# Reshaping a minibinder for a HicB-like antitoxin

The target is a HicB-like antitoxin domain-containing protein.

Target sequence: MAGILLLGSHQQYKHPTKPGEVKMYRFLVVIEKANKNYSAYSPDLPGCVATGATREEAENNMYGAIEMHIQGLLEDKFPIPESKSFAKYIAVAEKPGVGQTS

Starting binder: PSLEERARRLLEKLLEMNKRKAERGEIPVTIIKGKNVVITIHGYDFDEKAIEQLVEMLKKYLEEQ

Predicted starting complex, target first:
């Protein structure tokens, strides 16, 4: 549904033709909870943002936003930003006994 | 008005335009192109991080005008 809805207001969707003929771009997307929805952005693609009622919807809308954003950059012959960001969860344990002996 | 105030006022207008598009059943997307900046906004109800990023990019857009 989301992909079709995104294409319905703009006839700019480009169908992939063959593997190897499609240039792929990758950007880290961060999705954060907003008041009543989810908000998406990318650290490596400033100014390209999307929302959705669910995390999945925000992801789908961000995919469409990135497509339009990259097309806009290419049309104006701007360089495409490098994908330099990555994210990782790091787990640390709370140390027991900090207040027990010292 | 200050550059930041001008950028925030422009952002409010762009978000209202997207809200109106959503109310009409249209895809709520707005694209702003400047000399050195492209801004793509899908939606109208963003968290603080997204707003901050948009304001900074709109400031760059306004400086080019």
């Amino acid at each position: 549904m989301a992909g079709i809805l995104l294409l319905g207001s703009h006839q700019q969707y480009k169908h992939p033709t063959k593997p190897g003929e499609v240039k792929m771009y990758r950007f880290l997307v961060v999705i954060e909870k907003a008041n009543k929805n989810y908000s998406a952005y990318s650290p490596d693609l400033p100014g390209c943002v999307a929302t959705g009622a669910t995390r999945e919807e925000a992801e789908n809308n961000m995919y469409g936003a990135i497509e339009m954003h990259i097309q806009g950059l290419l049309e104006d012959k701007f360089p495409i930003p490098e994908s330099k960001s990555f994210a990782k969860y790091i787990a640390v344990a709370e140390k027991p006994g900090v207040g027990q002996t010292s | 008005p200050s550059l930041e105030e001008r950028a925030r006022r422009l952002l409010e207008k762009l978000l209202e335009m997207n809200k109106r598009k959503a109310e009409r059943g249209e895809i709520p997307v707005t694209i702003i192109k400047g000399k050195n900046v492209v801004i793509t906004i899908h939606g109208y109800d963003f968290d603080e991080k997204a707003i901050e990023q948009l304001v900074e990019m709109l400031k760059k857009y306004l400086e080019e005008q």

Every structure and every effect on binding described here comes from computation, not experiment.

## V38H and H42M

On the binder's second strand, V38 touches target H69, L73 and F78, while H42 pairs its backbone with target V49 and T51. What happens with histidine at 38 and methionine at 42?

The design is predicted to bind better and becomes the running best. H38 trades target H69 for D76, and M42 keeps the pairing while reaching target A65 and M68. That nonpolar packing may help, though neither swap can be credited alone.

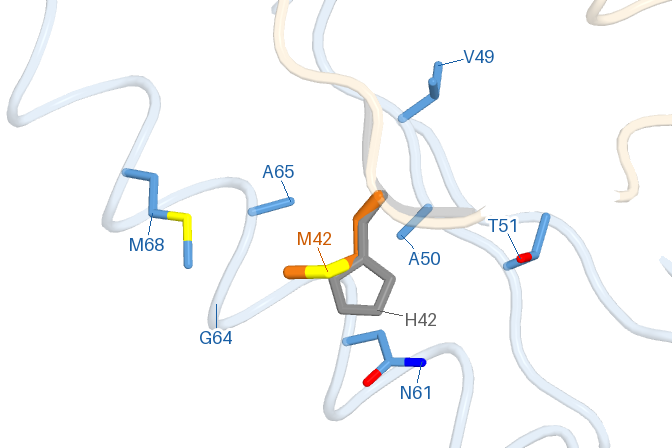
H42M (old side chain gray, new orange) is shown with target V49, T51, A65 and M68 (blue). In every panel, a dashed line is a polar contact in that particular model; the text counts only contacts that most of the models share.

## H38N and D45H

Binder H38 rests against target L73, D76 and F78, and loop residue D45 has a backbone hydrogen bond with target N37. How do asparagine and histidine compare?

They come out behind in the prediction. H45 keeps the bond, but N38 loses target D76 and gains nothing in exchange, which may explain the setback.

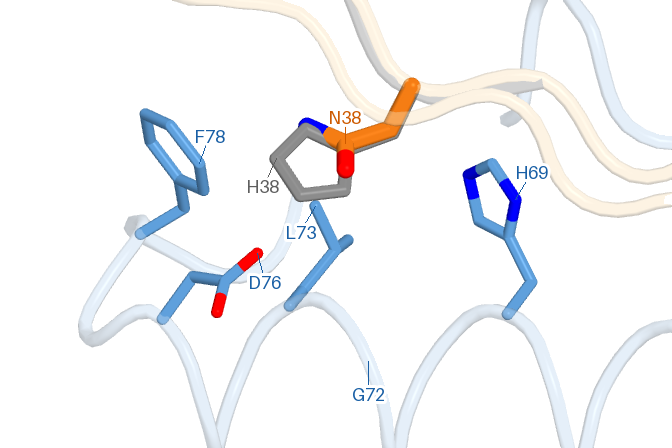
H38N appears beside target L73, D76 and F78.

## K35Y and T40I

The binder's loop residue K35 grazes target F78, while strand residue T40 pairs with target G47 and V49 and hydrogen-bonds to H69. What do tyrosine and isoleucine do here?

The modelled interface deteriorates. I40 keeps the pairing and reaches target M68, but has no hydroxyl for H69. That loss plausibly matters, even though binder H38 now bonds to that histidine.

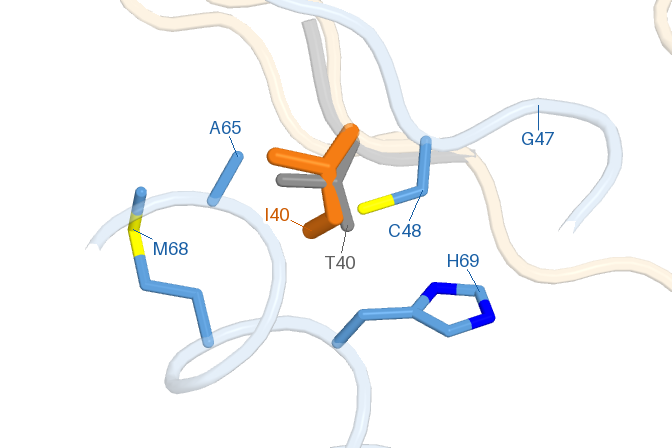
T40I is drawn with target C48, A65, M68 and H69.

## I39H and M42I

Along the same strand, I39 touches target G47, and M42 contacts target A50, N61, A65 and M68. What follows from histidine at 39 and isoleucine at 42?

Predicted binding is far worse. No reliable bound arrangement emerges, so there are no contacts to tell us why.

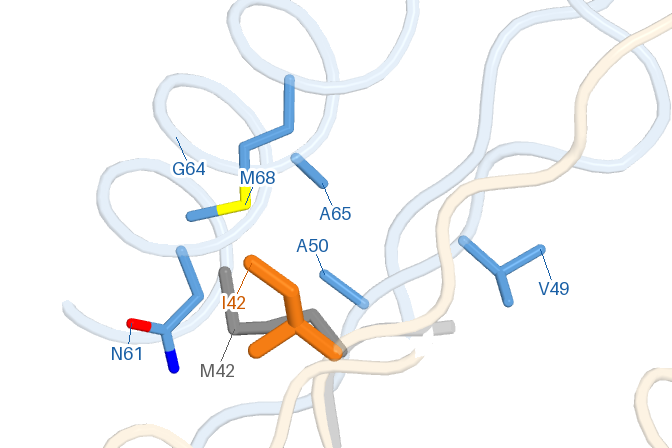
M42I is overlaid on the earlier pose near target A50, N61, A65 and M68.

## H38P and T40V

Binder H38 lies against target L73, D76 and F78, and T40 offers its hydroxyl to target H69. What if they become proline and valine?

This design falls far behind in the prediction. P38 gains a backbone bond with target H69 but leaves D76 and F78, while V40 loses the hydroxyl bond. Both losses may contribute, and proline may also strain the strand.

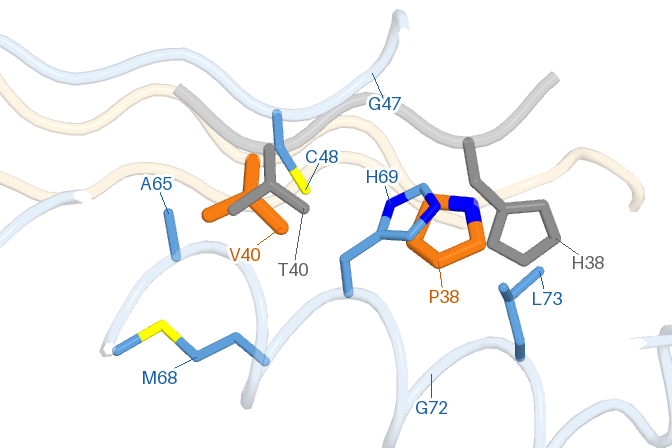
T40V and H38P are shown with target A65, H69, G72 and L73.

## K35P and I41E

Binder K35 only brushes target F78, whereas strand residue I41 leans on target V49. How will proline and glutamate fare?

The modelled interface deteriorates sharply. P35 remains peripheral, and E41 hardly reaches target V49. Putting a charge beside this nonpolar residue is the likelier cause, although proline could contribute.

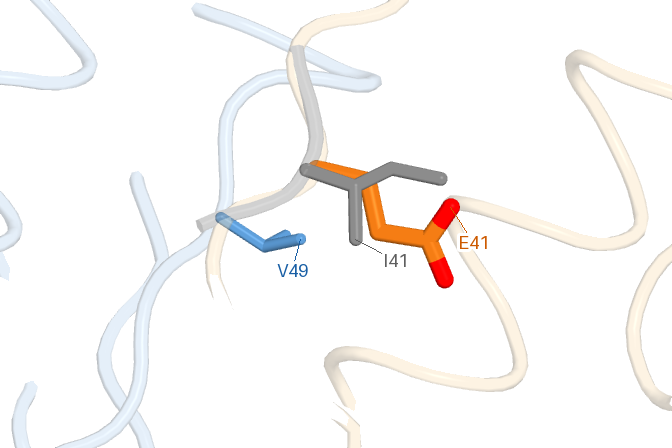
I41E sits beside target V49.

## H38E and F46E

Binder H38 meets target L73, D76 and F78, and loop residue F46 covers target V49, A50 and T51. What does glutamate do at both positions?

The design is predicted to bind much worse. E38 bonds to the backbone of target L73 but lies near the negative D76, while E46 retains only target T51. Charge repulsion and lost nonpolar packing probably combine.

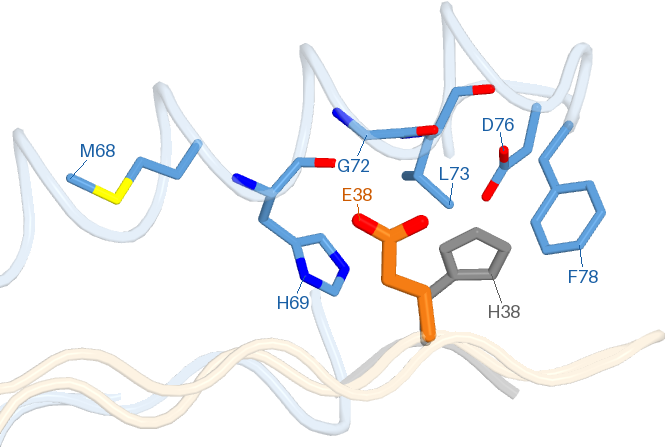
H38E is shown among target H69, G72, L73 and D76.

## D47G and K49R

The binder's loop residue D47 touches target A34, and K49, in its second helix, forms a salt bridge with target E32. Where do glycine and arginine take us?

The modelled interface improves, and both swaps join the running best. G47 makes a backbone hydrogen bond with target S39. R49 lies against target E32 and Y41, and both it and binder A50 form backbone bonds with E32. Removing aspartate may let the loop settle near that acidic residue.

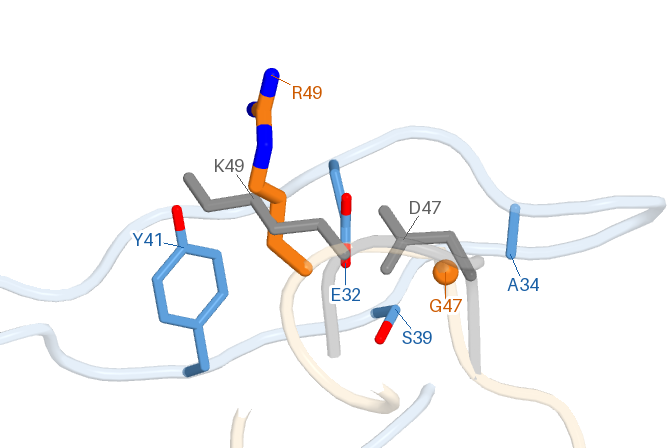
K49R and D47G appear with target E32, A34, S39 and Y41, the old binder overlaid on the new pose.

## I39D and A50Y

Binder I39 contacts target G47, and helix residue A50 has that backbone bond with target E32. What comes of aspartate at 39 and tyrosine at 50?

The pair comes out behind in the prediction. Y50 reaches target E32, S39, Y41 and V49, but D39 makes little contact. The binder shifts, its I41 leaving target V49 and its G47 losing target S39. Tyrosine's bulk may displace useful contacts.

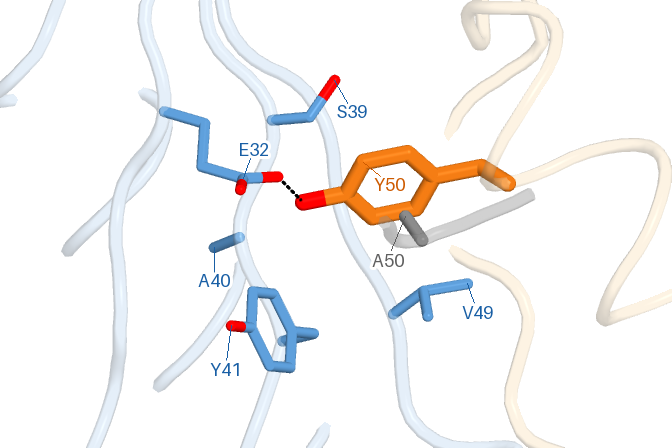
A50Y is drawn against target E32, S39, Y41 and V49.

## H38I and M42K

In the running best, H38 also hydrogen-bonds to target D76, and M42 touches target A50, N61 and A65. How do isoleucine and lysine compare?

Predicted binding is about the same, so neither is kept. I38 exchanges target D76 for H69 and G72, while K42 loses target A65 but preserves the backbone pairing. Gains and losses may cancel.

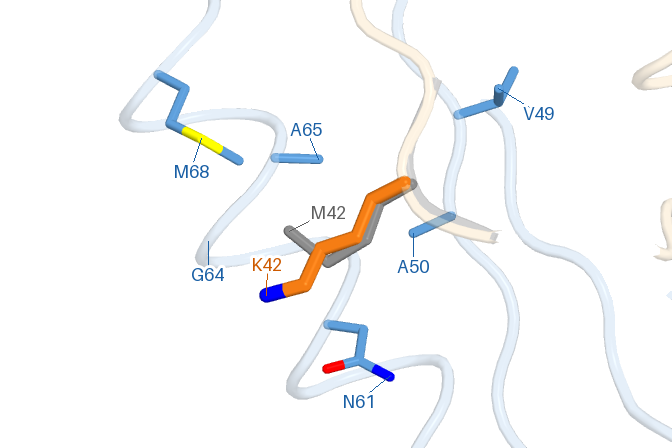
M42K is shown near target A50, N61 and A65.

## M42I and D45L

Binder M42 sits against target A50, N61 and A65, and D45 touches and bonds with target N37. What about isoleucine and leucine?

The prediction hardly moves, and the running best stands. I42 adds target M68, and L45 keeps the backbone bond. Since M42I is tolerated here, I39H becomes the likelier cause of the earlier collapse.

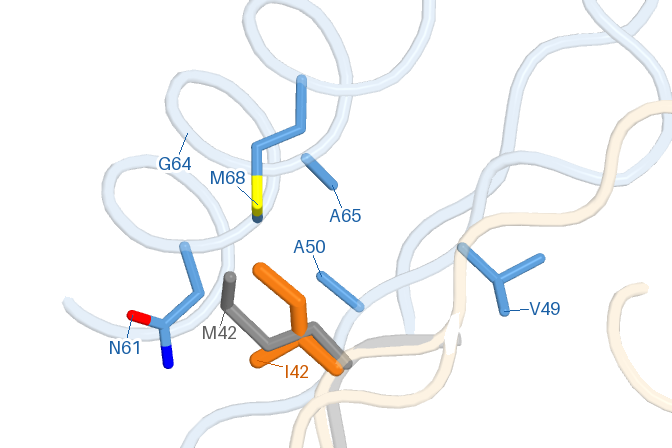
M42I appears with target A50, N61, A65 and M68.

## N36F and L54I

The binder's loop residue N36 skims target F78, while helix residue L54 rests on target G47 and V49. What do phenylalanine and isoleucine change?

The design comes out level in the prediction and is set aside. F36 still scarcely reaches the target, and I54 keeps leucine's partners, apparently doing the same job.

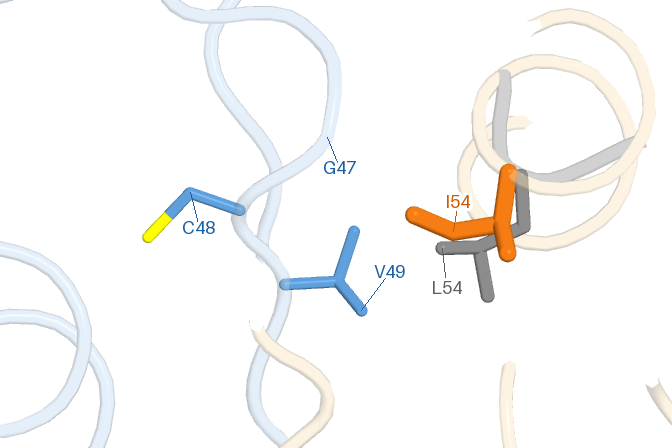
L54I lies beside target G47, C48 and V49.

## M42L and R49K

Binder M42 contacts target A50, N61 and A65, and R49 meets target E32 and Y41. What if we use leucine and return to lysine?

The modelled interface holds steady, leaving the running best in place. Both residues reproduce their predecessors' contacts, suggesting that the earlier gain owed more to D47G than to K49R.

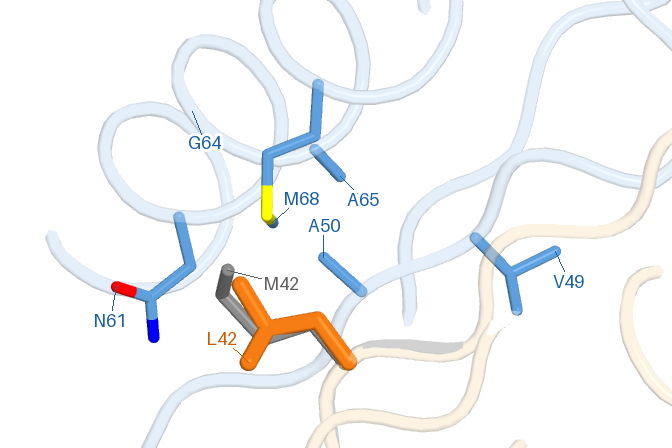
M42L is drawn with target A50, N61 and A65.

## F46H and R49K

Binder F46 spans target V49, A50 and T51, while R49 adjoins target E32 and Y41. How does histidine at 46 fare alongside lysine at 49?

Predicted binding is essentially unchanged, and neither swap is carried forward. Both keep the old contacts. H46 covers what glutamate could not, so a flat ring may be what suits this patch.

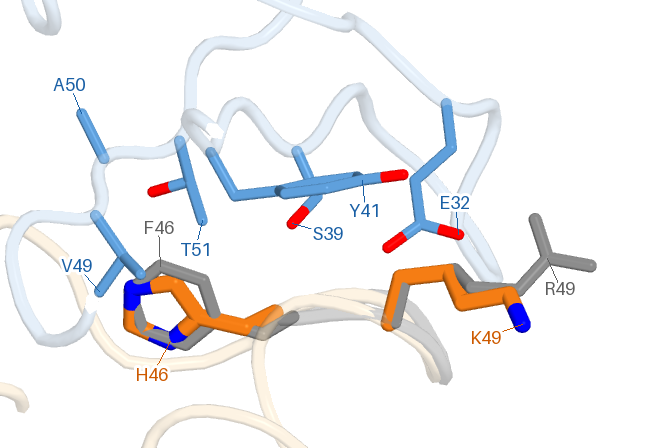
F46H and R49K are shown with target E32, Y41, V49, A50 and T51.

## H38F and D45S

Binder H38 hydrogen-bonds to target D76, and D45 bonds with target N37. What happens with phenylalanine and serine?

The prediction is roughly a tie, so the running best stays. Like isoleucine, F38 gives up target D76 for H69 and G72, which may compensate. S45 retains the backbone bond.

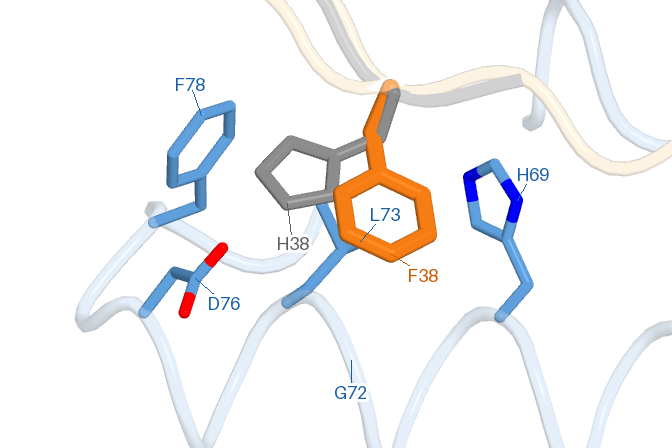
H38F appears among target H69, G72, L73, D76 and F78.

## K33N and A50K

On the binder's first strand, K33 lightly touches target G72, E75 and D76, while helix residue A50 bonds through its backbone to target E32. What do asparagine and lysine bring?

The design is predicted to bind worse. N33 stays marginal. K50 gains a salt bridge with target E32, but binder G47 and R49 lose their backbone bonds to the target. As with tyrosine, a larger residue at 50 may unsettle its neighbors.

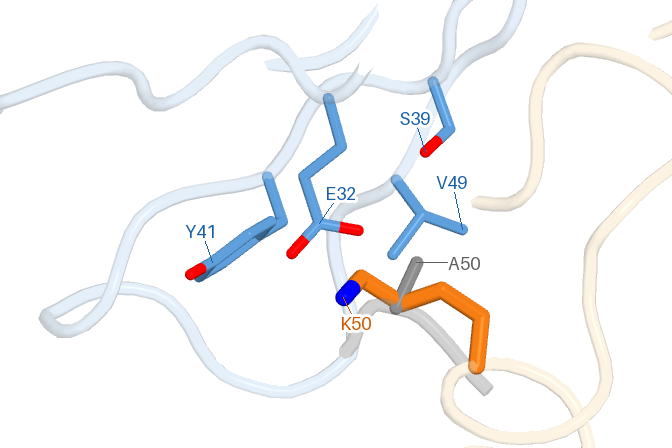
A50K is shown with target E32, S39 and Y41.

## What this target wants

The best design carries V38H, H42M, D47G and K49R, and is predicted to bind far better than the start.

Final binder: PSLEERARRLLEKLLEMNKRKAERGEIPVTIIKGKNVHITIMGYDFGERAIEQLVEMLKKYLEEQ

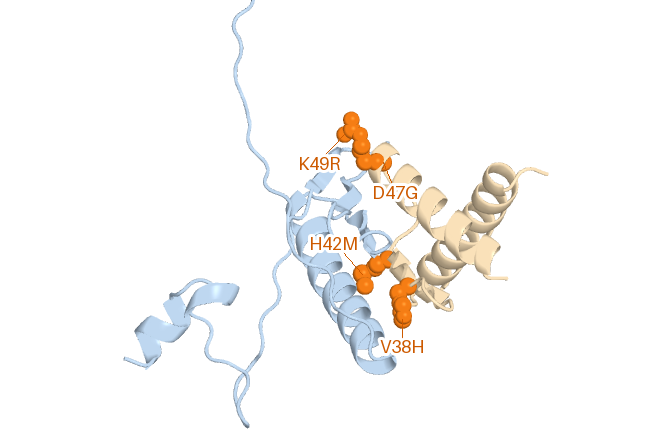
The final complex shows the target in pale blue and the binder in pale orange, with changed side chains as orange spheres.

The predictions favor a binder strand paired through positions 40 and 42 with target G47, V49 and T51. They favor threonine at 40 for target H69, nonpolar residues at 39 and 41, and a ring at 46 over target V49. Histidine, isoleucine or phenylalanine serves at binder position 38, while 42 and 45 accept varied side chains.

Near target E32 and S39, they favor a binder with glycine at 47, arginine or lysine at 49, and a small residue at 50. With the caution that every swap came paired with another, they argue against acidic residues at 38, 39, 41 and 46, proline or asparagine at 38, histidine at 39, losing the hydroxyl at 40, and bulk at 50.